Design review of a minibinder against an archaeal acyl dehydratase

Target, an archaeal acyl dehydratase or one domain of it: MSVVEVGDTAMIETELTQEDIETFAALSGDSNPLHLDEEYAATTRFDGRIAHGILTASVISAAMTELPGSAIYLRQDLRFENPVYPGDIVRGEVEVVSREGEDRFRVDTKAFIIEDDERTTRVINGEGEILSIADDIS

Starting binder, 71 residues: MTTKEFLRILKAALDYMGFDQFGKVLTIESENGNPTAIRVVRAEDYDDPDGTHREFYIENGEAKSKEVKNQ

Predicted complex (target, then binder):
């Protein structure tokens, strides 16, 4: 039963599949052929379908839940830097970098492609501002 | 805002970003965990006080957007 401290880190890895992309498209209504139509996507500079950037950002949100306490977002900035392809392993990494108030913290939030258990490409560079509150005792 | 309303402004913001999403920054603003707006700005304009961004929001149940100066 604790809250975050500056320097706390967490991470989550997940494979992003074409099934995940199709599910997100149905949920969000973003059916852009870049994400869904292999023949169309092959004509683009990406040479294939890519995940929605915001879907990739979900790995950051998942990593945030691994920090102590409960995080309530006040803001999330996302810079999408590189594409994620179906089947890529993505790691969301979060680090609490400063305390901004009594229960308010700034969190560095990044996502990377993972190959052979190592980061290769940064796909998201972002920053969150959160309220960190104690979990209910269970 | 409702989840349906948020998904509508999210779709609008993603449509605005188009295929050039990698030159843009997306910000989700919230109050106590409830989203209130989405902003999109070109990466080169992110720190430019003379630049602009597009803000997506709900007004009277309808998805709207407007161009806003960064400053």
């Amino acid at each position: 039963m604790s809250v975050v401290e500056v320097g706390d880190t967490a991470m989550i890895e997940t494979e992003l599949t074409q099934e995940d992309i199709e599910t997100f498209a149905a949920l969000s209504g973003d059916s852009n052929p870049l994400h869904l139509d292999e023949e169309y996507a092959a004509t683009t500079r990406f040479d294939g379908r890519i995940a929605h950037g915001i879907l990739t950002a979900s790995v950051i949100s998942a990593a945030m839940t691994e920090l102590p306490g409960s995080a309530i977002y006040l803001r999330q900035d996302l810079r999408f830097e590189n594409p994620v392809y179906p089947g890529d392993i993505v790691r969301g990494e979060v680090e609490v970098v400063s305390r901004e108030g009594e229960d308010r913290f700034r969190v560095d939030t990044k996502a990377f492609i993972i190959e052979d258990d190592e980061r290769t490409t940064r796909v998201i560079n972002g920053e969150g501002e959160i309220l960190s509150i104690a979990d209910d005792i269970s | 805002m409702t989840t349906k309303e948020f998904l509508r402004i999210l779709k609008a913001a993603l449509d605005y970003m188009g295929f050039d999403q990698f030159g843009k920054v997306l910000t989700i603003e919230s109050e106590n965990g409830n989203p209130t707006a989405i902003r999109v700005v070109r990466a080169e304009d992110y720190d430019d006080p003379d630049g602009t961004h597009r803000e997506f929001y709900i007004e009277n149940g309808e998805a709207k957007s407007k161009e806003v100066k960064n400053q």

The site had two parts. The binder's first strand paired with a target strand through backbone hydrogen bonds to L74, Q76 and L78, running past the charged R75 and D77. The binder's first helix and the following loop covered a mixed surface that included target D30, L34, Y40, I54 and F80.

All structures and binding outcomes here were computed, and none was measured. Each candidate was built on the best design so far, called the template, and compared with it.

The first candidate made the change S30->V in the binder's first strand, where serine touched target L74 and shared a backbone hydrogen bond with it. Predicted affinity decreased. Valine kept both contacts and reached target Y73, but binder E29 came away from target R75. A branched side chain may have disturbed the fit of its neighbor.

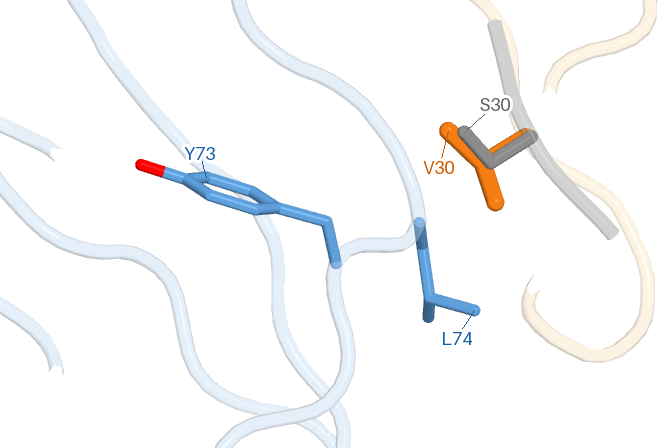
S30->V beside target Y73 and L74, with the old side chain gray, the new one orange and target residues blue. These views use one predicted model apiece and draw its polar contacts as dashes; the description keeps to bonds found in a majority of the models.

Y46->H replaced a binder loop tyrosine that hydrogen-bonded to target D77. The candidate ranked about level with the template, which stayed. Histidine made the same bond, so the smaller ring probably served the same role.

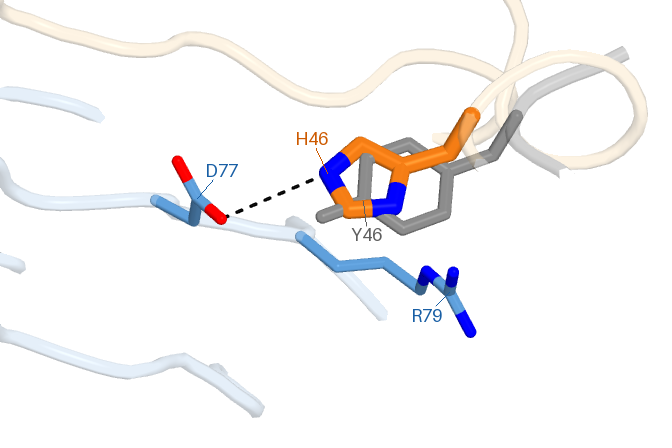
Y46->H with target D77 and R79.

E29->Q + Y46->R altered the binder glutamate lying against target R75 and the tyrosine bonded to target D77. Predicted binding was essentially unchanged. Arginine formed a salt bridge with D77 but sat near the positive R75, while glutamine only grazed target L74 and R75. These effects may have canceled out.

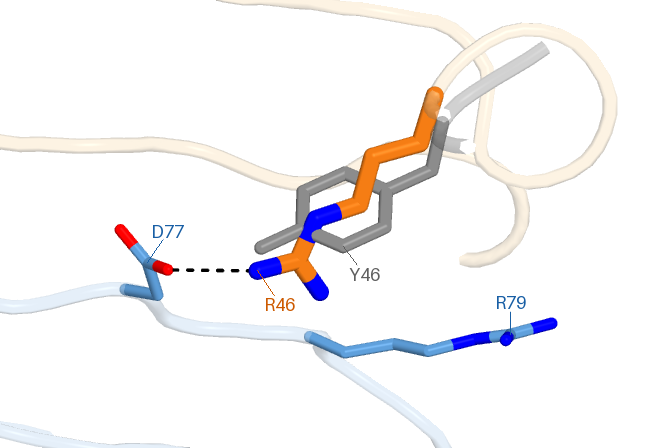
Y46->R with target D77 and R79.

F22->W enlarged a binder loop residue nestled among target F46, I50, F80, E81, N82 and P83. The result was a predicted loss. Tryptophan kept all those neighbors except I50, which suggests that the pocket suits the smaller phenyl ring.

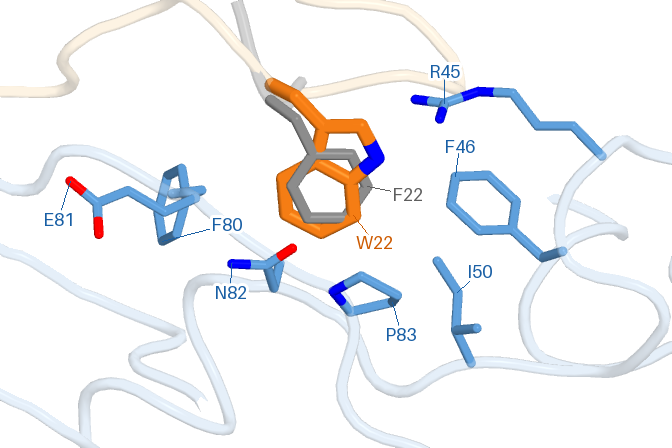
F22->W among target F46, I50, F80 and P83.

T27->Y replaced a binder strand threonine that rested on target R75 and D77 and hydrogen-bonded to the latter. This candidate ranked far worse. No reliable bound arrangement emerged, so contacts cannot explain the result, although tyrosine may be too bulky for this spot.

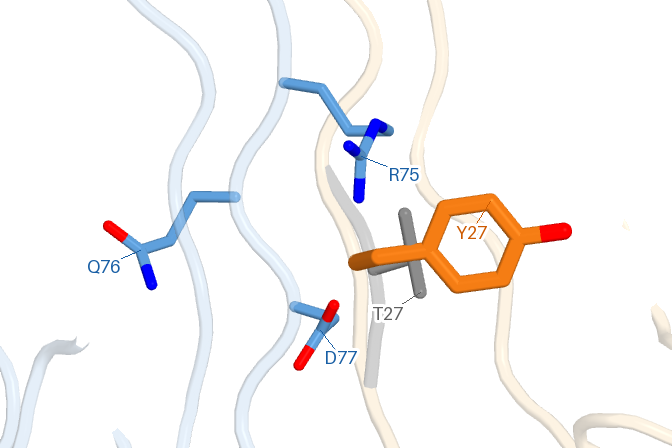
T27->Y beside target R75, Q76 and D77.

F19->D + Y46->W changed two binder loop residues, the phenylalanine against target L34 and Y40 and the tyrosine bonded to target D77. Predicted affinity increased, and this became the template. Aspartate hydrogen-bonded to target N32 and Y40, while tryptophan leaned on D77 without a hydrogen bond and binder T27 fitted less closely against D77. The amide of N32 and hydroxyl of Y40 plausibly favor a carboxylate partner, though this pair alone could not assign the credit.

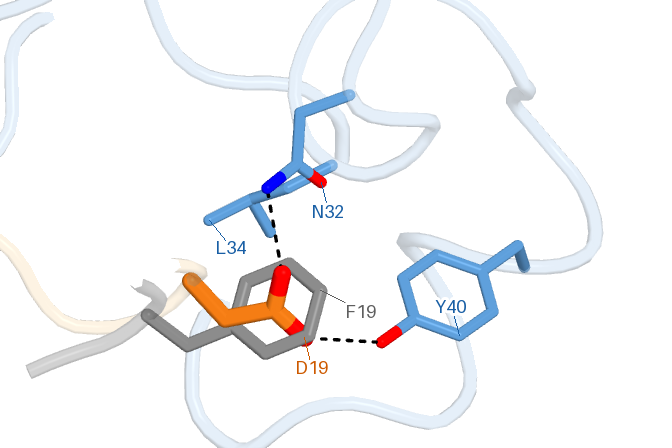
F19->D with target N32, L34 and Y40.

W46->Y restored tyrosine in place of the binder tryptophan resting on target D77. The ranking hardly moved, and the template kept W46. Tyrosine recovered its hydrogen bond, and binder T27 settled back against D77. Since D19 did about as well with either ring, the preceding predicted gain most likely came from F19->D.

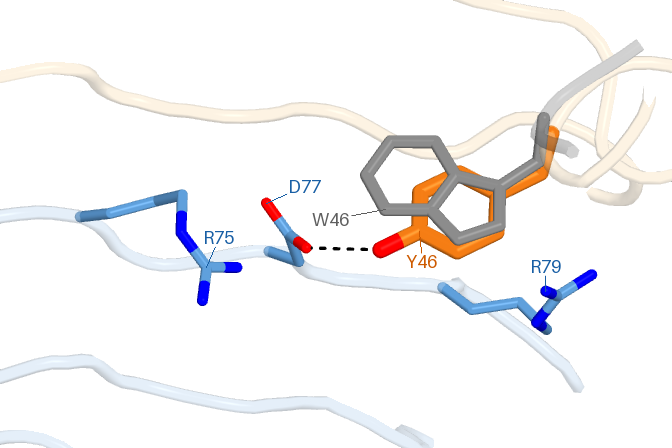
W46->Y with target R75, D77 and R79.

T27->Y was next applied to this template, in which the threonine touched target R75 and hydrogen-bonded to target D77. Predicted affinity decreased sharply. Tyrosine lay against both residues but made no hydrogen bond, and binder E29 lost its contact with R75, although binder L26 reached target I54. Both trials of this change suggest that a small polar side chain belongs here.

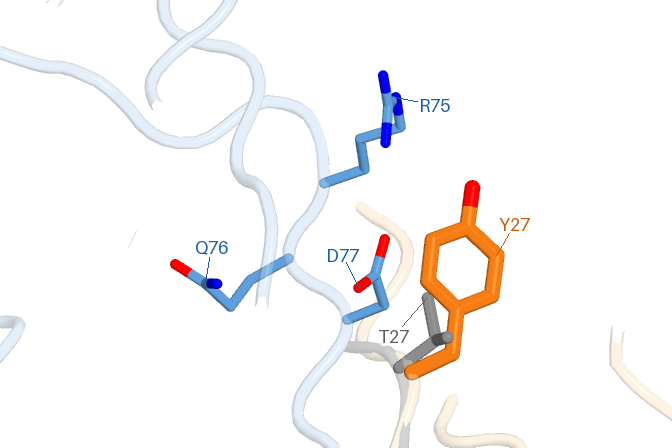
T27->Y alongside target R75, Q76 and D77.

Q21->E put a charge on a binder loop residue that hydrogen-bonded to the backbone of target G53. The change was predicted to boost binding and was carried forward. Glutamate kept that bond and also lay against target F80. A carboxylate may accept a backbone hydrogen bond more strongly than an amide does, and the added contact may have helped.

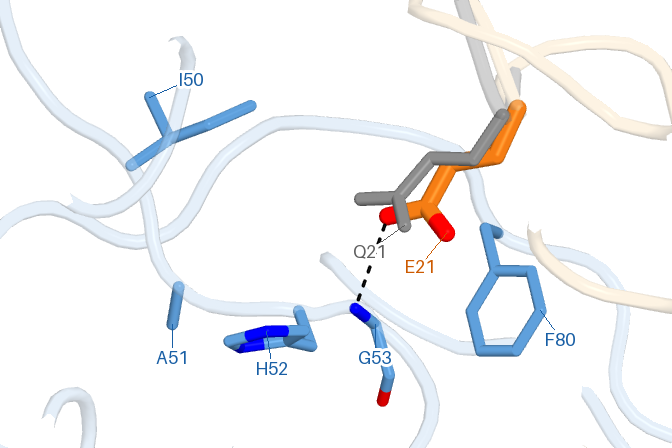
Q21->E near target H52, G53 and F80.

I28->S + E29->R changed adjacent binder strand residues, the first paired with the backbone of target Q76 and the second touching target R75. A large predicted loss followed. Binder S28 and S30 added hydrogen bonds to the target backbone, and arginine formed a salt bridge with target D77. However, arginine also sat near the like-charged R75, binder T27 left R75, and S30 no longer fitted closely against target L74. Repulsion, removal of the hydrophobic isoleucine, or both may have outweighed the new bonds.

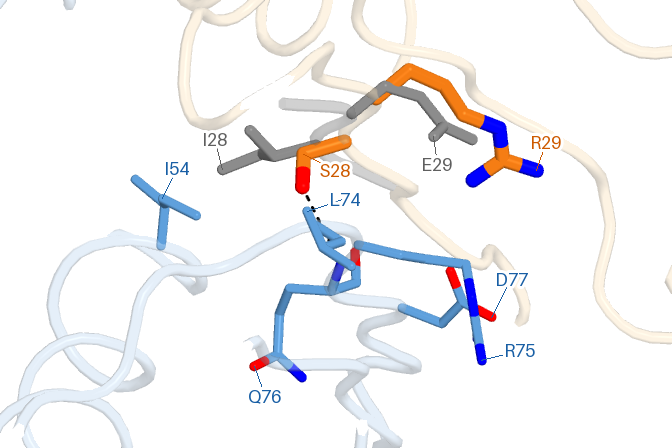
I28->S + E29->R with target I54, L74, R75, Q76 and D77.

A63->V lay in the binder's fourth strand, where alanine had no lasting contact with the target. It was neither superior nor inferior by the score and was not kept. Valine likewise stayed clear of the target, which probably explains the tie.

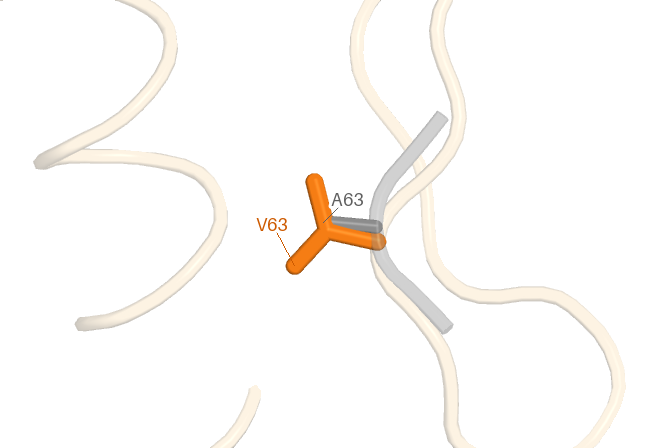
A63->V, with no target residue near enough to be drawn.

L14->M + K24->Y replaced a binder helix leucine touching target D30 and I54 and a strand lysine that skimmed target L78, R79 and F80. The pair ranked better and became the template. Methionine lay against target F24 and D30, binder L10 took up contact with I54, and tyrosine remained as peripheral as lysine. The flexible methionine may have let the helix seat more fully, but neither change was tested alone.

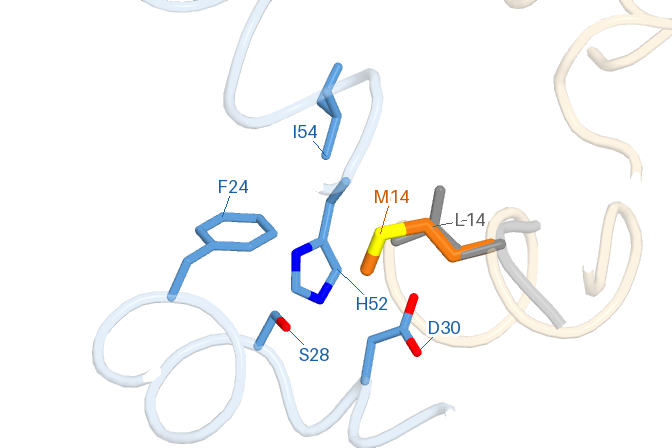
L14->M among target F24, D30 and I54.

A43->G removed a methyl group from a binder loop residue that only brushed target R79. Predicted affinity held steady, and alanine stayed. Glycine had the same faint contact, so the methyl probably contributed little.

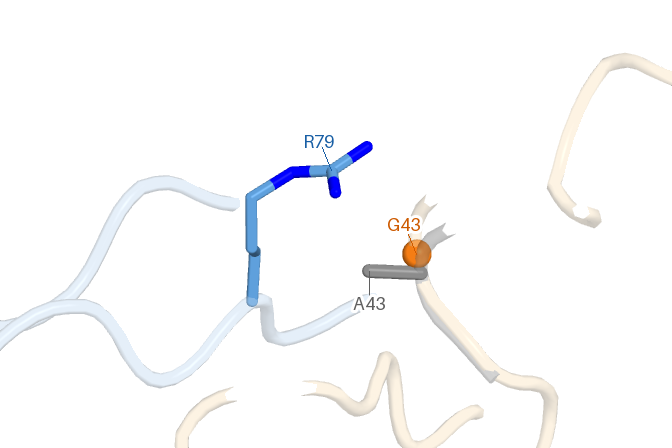
A43->G near target R79.

M14->Y + D19->M changed the binder methionine against target F24 and D30, and the aspartate that bonded to target N32 and Y40 and touched L34. This candidate was inferior by the score. Tyrosine gave up F24 and D30 to rest on target I54 and hydrogen-bond to the backbone of G53 and I54. The new M19 kept the aspartate's neighbors but not its hydrogen bonds. Losing those bonds is a plausible cause, though the tyrosine could share the blame.

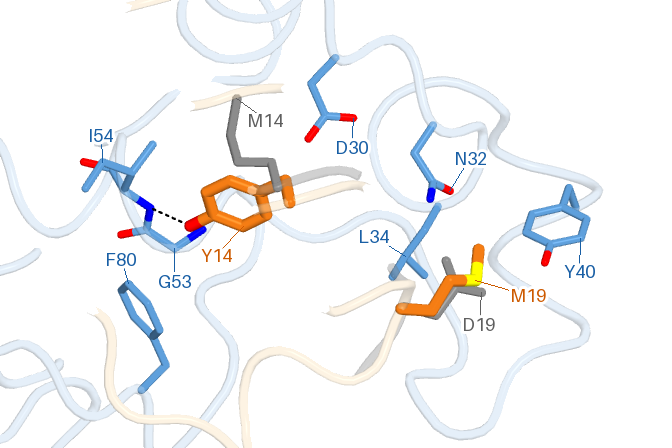
M14->Y + D19->M with target D30, N32, Y40, G53 and I54.

D19->S + W46->N replaced that same binder aspartate and the tryptophan lying on target D77. Together they were predicted to diminish binding. Serine bonded to target N32 but lost Y40 and L34, and asparagine made no persistent contact, although binder T27 regained its close fit with D77. Serine is probably too short to bridge N32 and Y40, and the lost contact at position 46 may also have mattered.

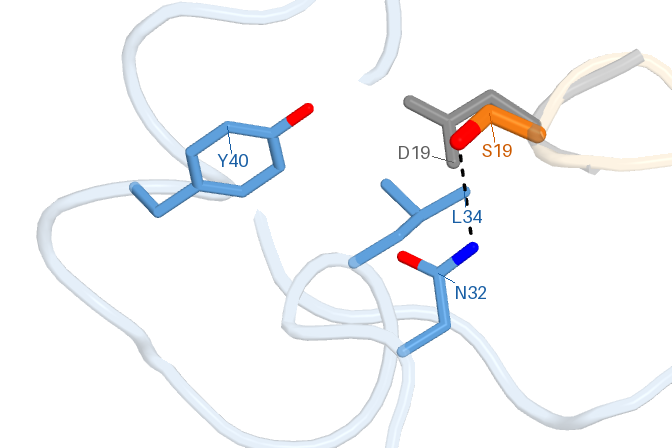
D19->S with target N32, L34 and Y40.

Y24->W enlarged the binder strand residue that lightly touched target L78, R79 and F80. There was no clear predicted gain or loss, so tyrosine stayed. Tryptophan's backbone hydrogen-bonded to that of F80, but its ring found no steady partner, which may be why size made little difference.

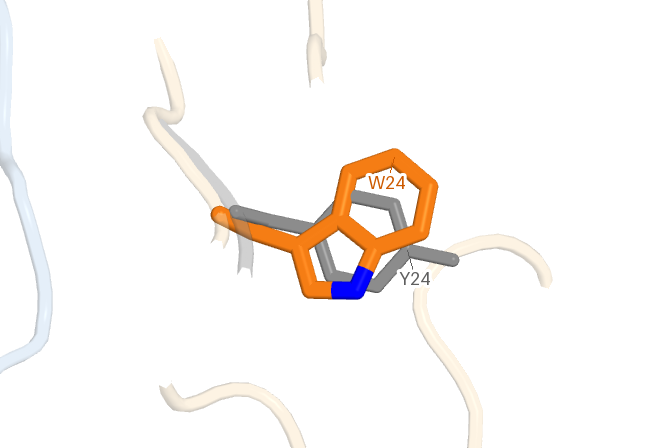
Y24->W, with no target residue close enough to be shown.

The best design carried L14->M + F19->D + Q21->E + K24->Y + Y46->W. It ranked far better than the starting binder, and its interface was predicted with confidence.

Best design: MTTKEFLRILKAAMDYMGDDEFGYVLTIESENGNPTAIRVVRAEDWDDPDGTHREFYIENGEAKSKEVKNQ

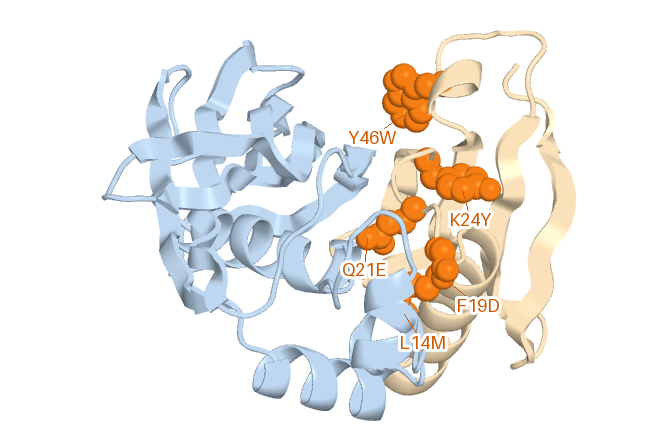
The whole final complex, with the target pale blue, the binder pale orange and side chains that differ from the start as orange spheres.

The predictions favor a binder that pairs with the target strand through the backbones of its L26, I28 and S30, with a small polar side chain at position 27 to bond to target D77. In the binder loop, they favor aspartate at 19 to bridge target N32 and Y40, glutamate at 21 for the backbone of target G53, and phenylalanine at 22 for the pocket around target F46, I50 and F80. The binder helix supplies hydrophobic contact through L7, L10, M14 and M17, though methionine at 14 was favored only together with tyrosine at 24. Binder position 46 accepted several side chains that reach target D77, and positions 43 and 63 were indifferent to the small changes tried.

The predictions argue most strongly against tyrosine at binder position 27 and against serine at 28 combined with arginine at 29, near target R75. They also disfavor tryptophan at 22, valine at 30, and both paired changes that gave up the aspartate at 19.